Biochemist: This site on the HTH-type transcriptional regulator NsrR mixes arginines, lysines and histidines with exposed nonpolar side chains. How does a binder cover the greasy parts while accommodating the polar groups beside them?

The target is: MQLTIFTDYGLRSLMYLAAQPDRICSVREISEHYGISRNHLVKVVHRLAQLGLIHSRKGKGGGIQLAKPPEKFLLGNLVRQLEPNMNLVECFNQNTNTCKVVSACQLKYYLFEANESFIQTLNRHTLADAVTDKTLFLAVSRPE

The starting design, a 67-residue minibinder, is: NRRRRMRRLMRRIVKQYRDESPSYRRDMYIEDLTEDEIDELVDFAMDLLDDDELDELMEELEEEMAQ

Structural biologist: We can compare each candidate with the working design, the best one so far. The structures and binding effects are all computed, so confirming them would take experiments. Mutations always refer to the binder.

Biochemist: What happens with Arg26→Lys and Asp27→Ser in helix 2, plus Glu56→Phe in helix 4?

Structural biologist: Predicted binding is reduced. Originally, Arg26 grazes target Gln2 and Thr4, Asp27 makes backbone hydrogen bonds with target Ile5 and Phe6, and Glu56 forms salt bridges with target Arg28 and Arg38. Phenylalanine cannot replace that charge pairing, but the candidate has no reliable placement, and no mutation can be singled out.

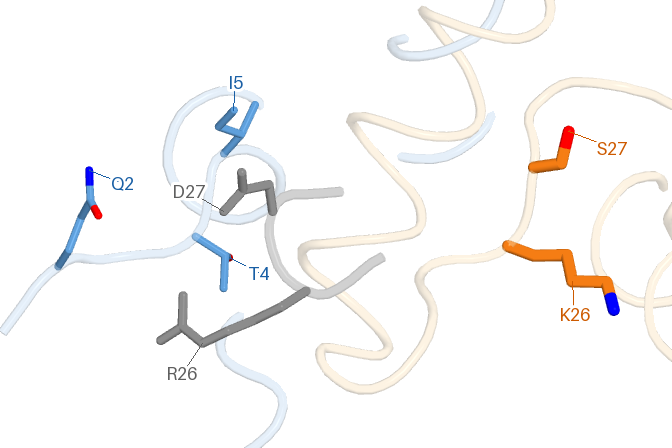
Asp27→Ser and Arg26→Lys are overlaid on the earlier pose near target Gln2, Thr4 and Ile5, with old side chains gray, new ones orange and target residues blue. Each close-up shows one of several predicted models, with close polar atoms joined by dashes; the description keeps to bonds found in a majority of the models.

Biochemist: And Glu40→Leu and Phe44→Asn in helix 3, with Glu60→Asp in helix 4?

Structural biologist: The predicted effect is strongly negative. Glu40 is peripheral, but Phe44 lies against target Val45, His46, Ala49 and Ser56, and Glu60 pairs with target Arg38. Losing the ring or shortening the acid could matter, though the new arrangement is uncertain.

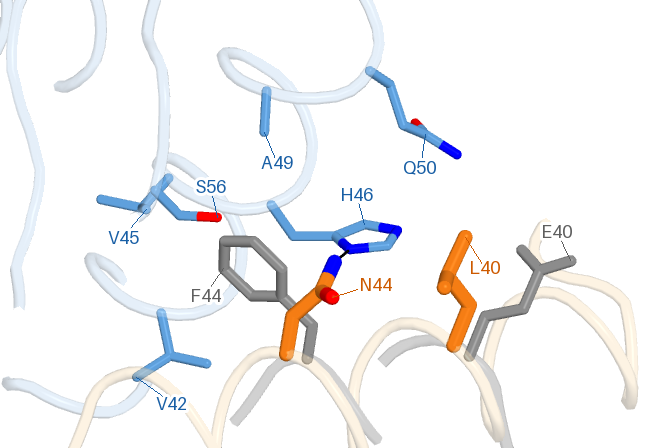
Phe44→Asn and Glu40→Leu are shown with target Val45, His46, Ala49, Gln50 and Ser56.

Biochemist: What about Ile13→Val in helix 1?

Structural biologist: Predicted binding is greatly reduced, and no dependable complex emerges. Ile13 only brushes target Asn39 and Lys43, so its contacts don't explain this. The missing methyl group might support the binder's own fold.

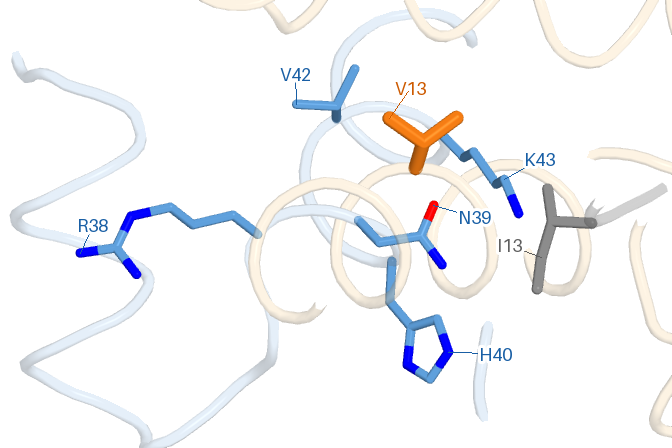
Ile13→Val is overlaid on the earlier pose near target Asn39, His40 and Lys43.

Biochemist: How does Glu53→Ile in helix 4 fare?

Structural biologist: Its predicted effect is negative. Glu53 forms a salt bridge with target Arg28, which a hydrocarbon side chain cannot do. That is a plausible cause, although the candidate's position on the target is unresolved.

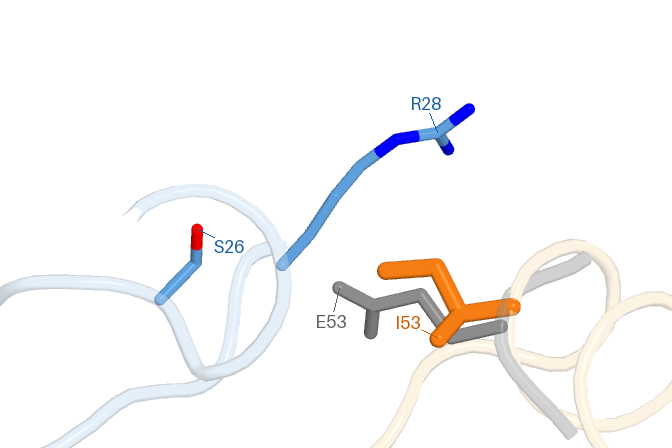
Glu53→Ile is shown beside target Ser26 and Arg28.

Biochemist: What does Leu41→Tyr in helix 3 do?

Structural biologist: Predicted binding is improved, and this becomes the working design. Leucine rests against target Val42, Lys43 and His46. Tyrosine keeps Val42 and Lys43 and adds a hydrogen bond to target Asn39, suggesting that a ring with a polar tip suits this mixed surface.

Elsewhere, binder Tyr29, Ile30 and Leu33 gain contact with target Thr4, His40 and Lys43, respectively. Binder Tyr17 loses its hydrogen bond to target Asn39, and binder Glu60 its salt bridge to target Arg38.

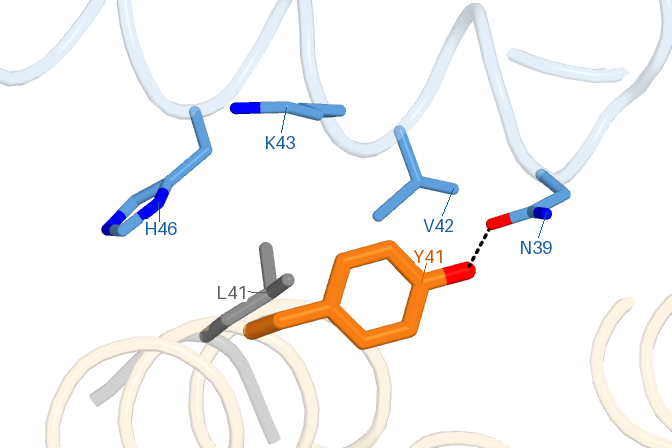
Leu41→Tyr is shown with target Asn39, Val42, Lys43 and His46.

Biochemist: And Leu48→Phe, further along that helix?

Structural biologist: Here predicted binding is reduced. Leucine touches target Val27 and Gly63, while phenylalanine also reaches Val45, Ser56 and Ile64. However, binder Phe44 loses target Ala49 and Ser56, and binder Tyr29 loses target Phe6. The larger ring may gain its contacts at the expense of others.

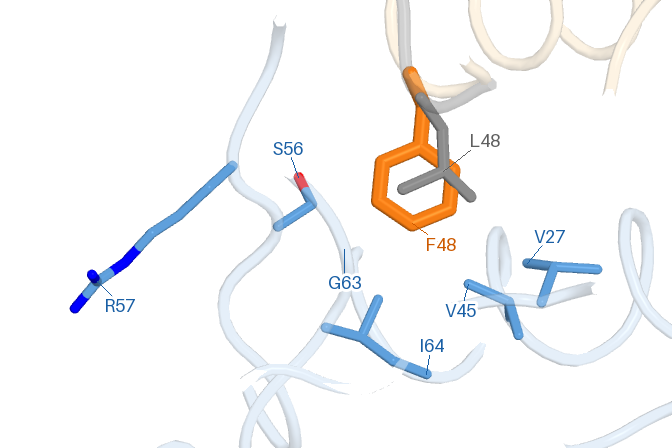
Leu48→Phe is shown among target Val27, Val45, Ser56, Gly63 and Ile64.

Biochemist: What follows from Glu60→Met in helix 4?

Structural biologist: A large reduction in predicted binding, with no trustworthy pose. In the working design, Glu60 lies against target Ser37 and Arg38 and hydrogen-bonds to the backbone of Arg38 and Asn39. Methionine has similar reach but probably cannot replace the carboxylate's polar interactions.

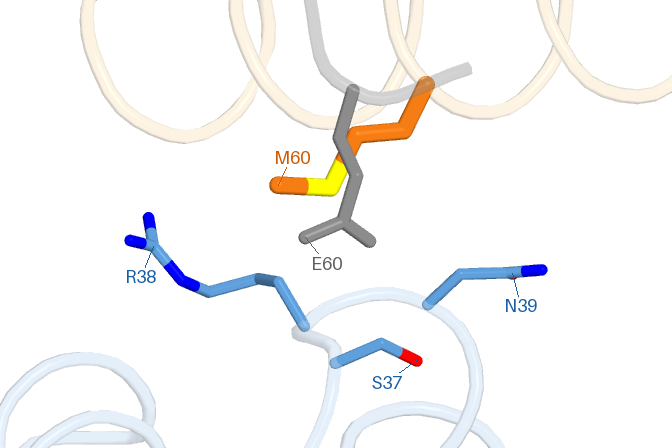
Glu60→Met is shown with target Ser37, Arg38 and Asn39.

Biochemist: How about Tyr29→Asn, in the loop after helix 2?

Structural biologist: The predicted effect is negative. Tyrosine contacts target Thr4, Phe6 and Pro84, and asparagine keeps only Phe6 and Pro84. Neighbouring binder Met28 also loses target Ile5 and Tyr9, so the smaller residue may seat this stretch less well.

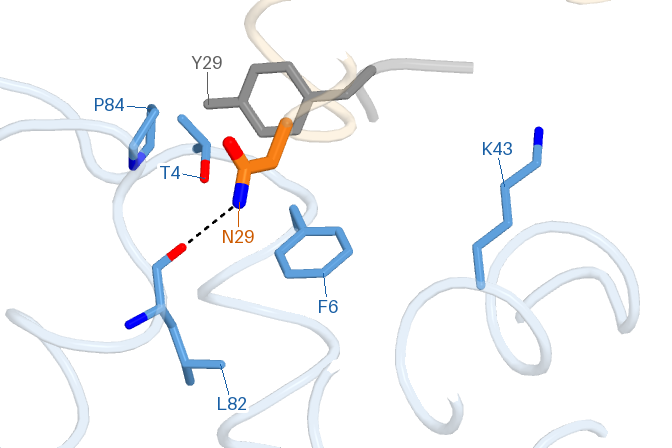
Tyr29→Asn is shown near target Thr4, Phe6 and Pro84.

Biochemist: And Ile30→Val, next door?

Structural biologist: Predicted binding is reduced. Isoleucine spans target His40 and Lys43, whereas valine reaches only Lys43. Binder Asp27 also loses its backbone hydrogen bond with target Phe6, suggesting that the shortening disturbs more than its own contact.

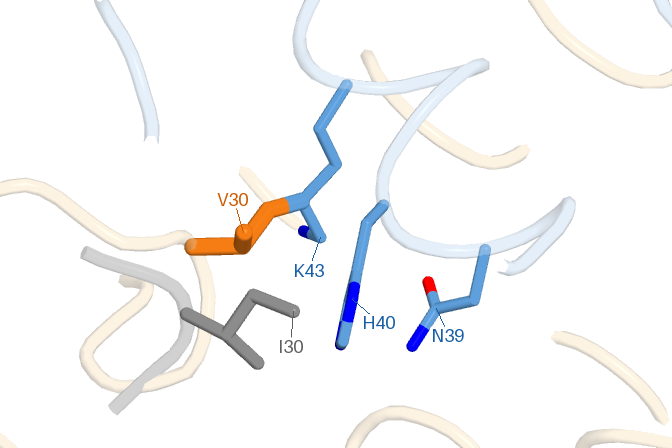
Ile30→Val is shown with target Asn39, His40 and Lys43.

Biochemist: Suppose Tyr29→Asn and Leu48→Phe come together with Leu61→Lys in helix 4.

Structural biologist: Then predicted binding is sharply reduced. Phe48 makes its broader contacts and a backbone hydrogen bond with target Gly59, but Asn29 retains only target Phe6. Lys61 hardly meets target Asn39, where leucine sits snugly, and binder Met28 and Ile30 lose contacts too. An added positive charge may be unwelcome near this basic surface, though its effect isn't isolated.

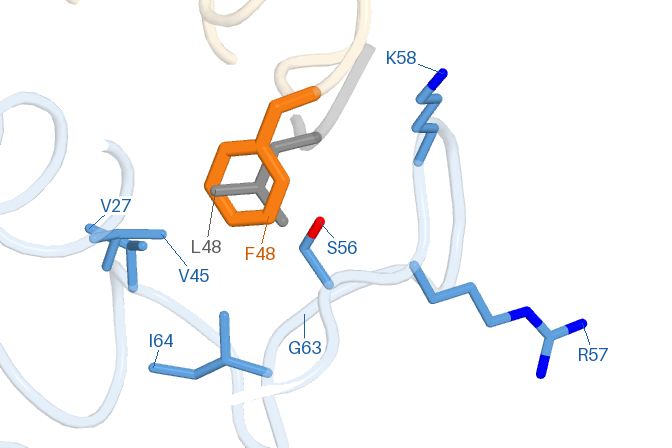
Leu48→Phe is shown with target Val27, Val45, Ser56, Gly63 and Ile64.

Biochemist: What of Ile30→Leu, Glu40→Ser and Glu56→Asn?

Structural biologist: Together their predicted effect is negative. Ser40 gains a hydrogen bond to target His46, but Leu30 misses target His40. Asn56 still touches target Arg38, without glutamate's salt bridges to it and Arg28. Those losses may outweigh the new bond.

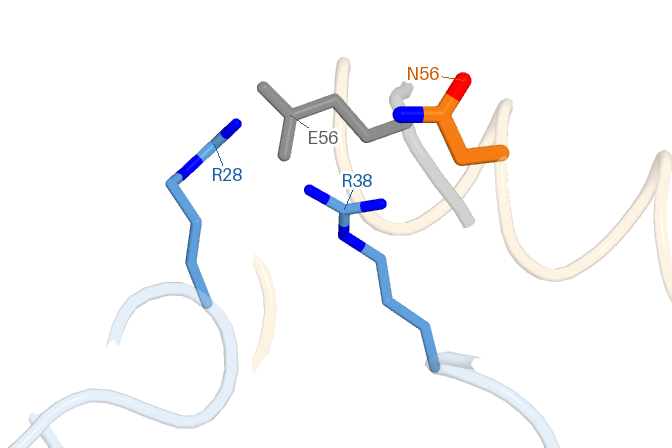
Glu56→Asn is shown beside target Arg28 and Arg38.

Biochemist: And the loop mutations Leu33→Phe and Asp50→Lys, with Glu53→Met?

Structural biologist: Predicted binding is greatly reduced. Phe33 contacts target Lys43 as leucine does, and Lys50 loses aspartate's faint contact with target Arg28. Met53 spreads over target Val27, Arg28 and Arg38 but gives up a hydrogen bond to Arg28's backbone. Removing acids near these arginines may be costly, yet binder Asp52 and Glu60 gain salt bridges, so the contacts leave the size of the drop unexplained.

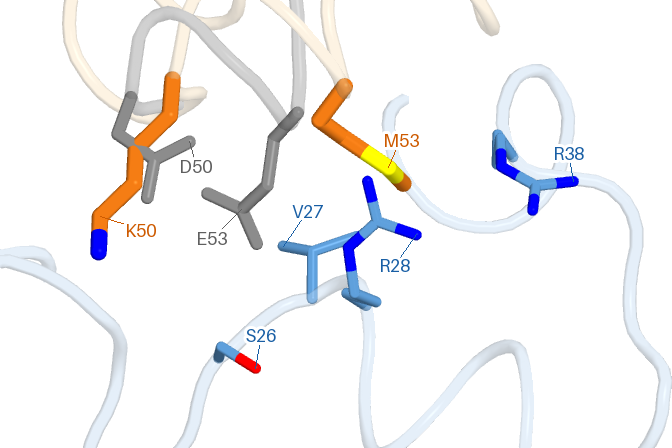
Glu53→Met and Asp50→Lys are shown with target Ser26, Val27, Arg28 and Arg38.

Biochemist: What comes of Leu48→Gln with Asp52→Glu and Glu53→Ala in helix 4?

Structural biologist: A strongly negative predicted effect. Gln48 trades contact with target Val27 and Gly63 for a hydrogen bond to the backbone of target Arg57. Glu52 gains a salt bridge with target Arg28, while Ala53 loses the bond to that residue's backbone. The new polar contacts apparently cannot make up for what is lost.

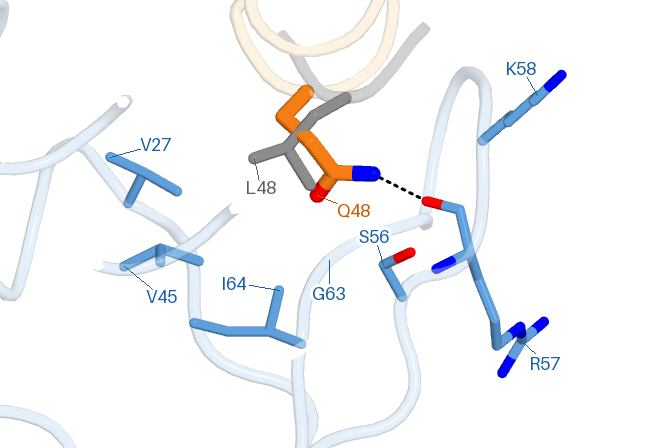
Leu48→Gln is shown near target Val27, Arg57 and Gly63.

Biochemist: How do Tyr29→Asn, Leu33→Glu and Leu48→Phe fare together?

Structural biologist: Predicted binding is greatly improved, and all three join Tyr41 in the working design. Glu33 replaces leucine's nonpolar contact with target Lys43 by a salt bridge. Asn29 keeps target Thr4, Phe6 and Pro84 and hydrogen-bonds to Thr4. Phe48 covers target Val27, Val45, Ser56, Gly63 and Ile64, with a backbone hydrogen bond to Gly59.

The mutations at 29 and 48 each reduce predicted binding alone. Perhaps the salt bridge positions the loop so that both fit, but Glu33 never appears alone, so the credit belongs to the combination.

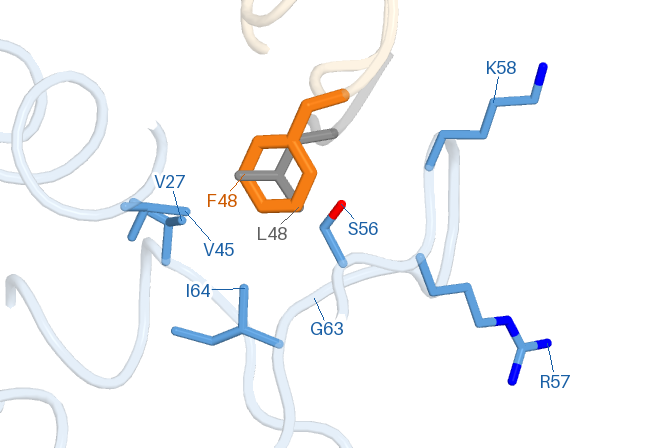
Leu48→Phe is shown amid target Val27, Val45, Ser56, Gly63 and Ile64.

Biochemist: What about Tyr24→Gln in helix 2, Phe48→Gln, and Leu57→Tyr in helix 4?

Structural biologist: Predicted binding is reduced by a wide margin. In the working design, Tyr24 contacts target Asn39 and His40, and Leu57 also meets Asn39. Replacing Phe48 with an amide plausibly sacrifices its broad nonpolar contact, but this candidate cannot be placed reliably enough to say.

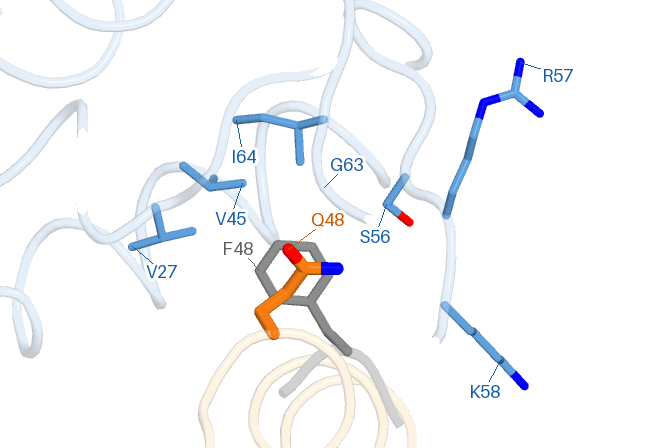
Phe48→Gln is shown with target Val27, Val45, Ser56, Gly63 and Ile64.

Biochemist: And Arg18→Leu in helix 1, with Glu60→Met and Leu61→Lys?

Structural biologist: The predicted effect is large and negative. Neither residue at 18 has a lasting target contact. Met60 loses glutamate's salt bridge with target Arg38, Lys61 only skims target Asn39, and binder Asn29 lets go of target Thr4. Poorer charge matching along helix 4 is a reasonable inference.

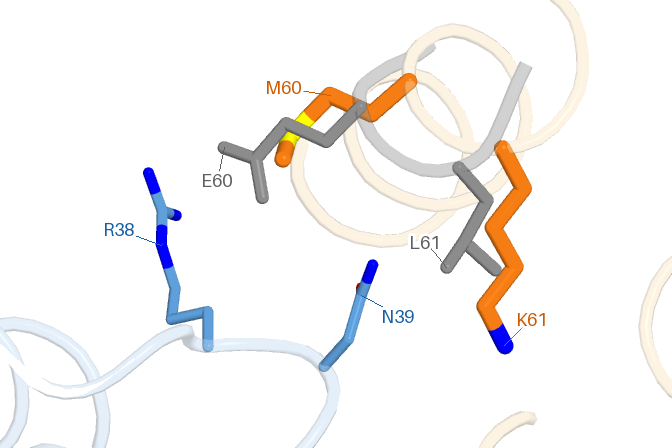
Glu60→Met and Leu61→Lys are shown beside target Arg38 and Asn39.

Biochemist: What happens with Glu40→Trp and Asp47→Glu in helix 3, plus Leu57→Ala?

Structural biologist: Predicted binding is much reduced, leaving the bound arrangement uncertain. Beforehand, Glu40 grazes target His46 and Gln50, Asp47 forms a salt bridge with target Lys58, and Leu57 rests against target Asn39. Added bulk, a longer acid or lost packing could each contribute.

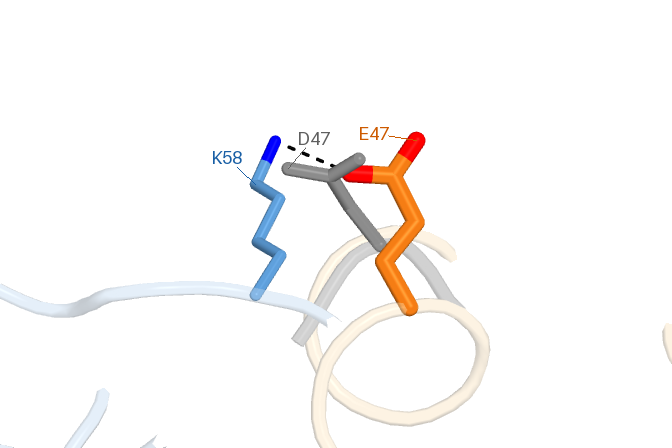
Asp47→Glu is shown with target Lys58.

Biochemist: Which design comes out best overall?

Structural biologist: The one carrying Tyr29→Asn, Leu33→Glu, Leu41→Tyr and Leu48→Phe. Its predicted binding is greatly improved over the start, and its interface is modelled with confidence.

Its sequence is: NRRRRMRRLMRRIVKQYRDESPSYRRDMNIEDETEDEIDEYVDFAMDFLDDDELDELMEELEEEMAQ

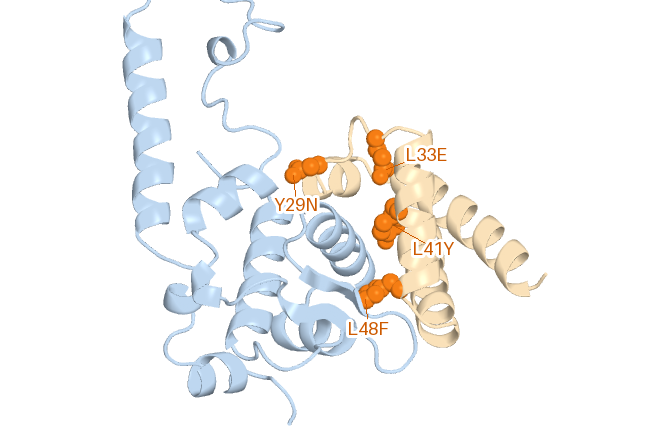
The whole final complex is shown with the target pale blue, the binder pale orange and the side chains that differ from the start as orange spheres.

Biochemist: So what does this target want from a binder?

Structural biologist: The predictions favor an aromatic face on helix 3, with Tyr41 against target Val42, Lys43 and His46, Phe44 against target Val45 and His46, and Phe48 in the patch around target Val27 and Ile64. Around it they favor acids facing the target's bases: Glu33 to Lys43, Asp47 to Lys58, Glu56 to Arg28 and Arg38, and Glu60 to Arg38. Binder Asp27, Met28 and Asn29 hold the target's N-terminal stretch, while binder Leu57 and Leu61 cover target Asn39. Several of these preferences rest on contacts and combined mutations alone, and Asn29 and Phe48 are favored only together with Glu33.

The predictions argue against making Glu53 or Glu60 nonpolar and against shortening Ile13 or Ile30. Less directly, they disfavor polar amides at 44 or 48 and lysine at 50 or 61. They also favor judging a mutation by the whole interface, since a side chain that gains contacts can cost others theirs.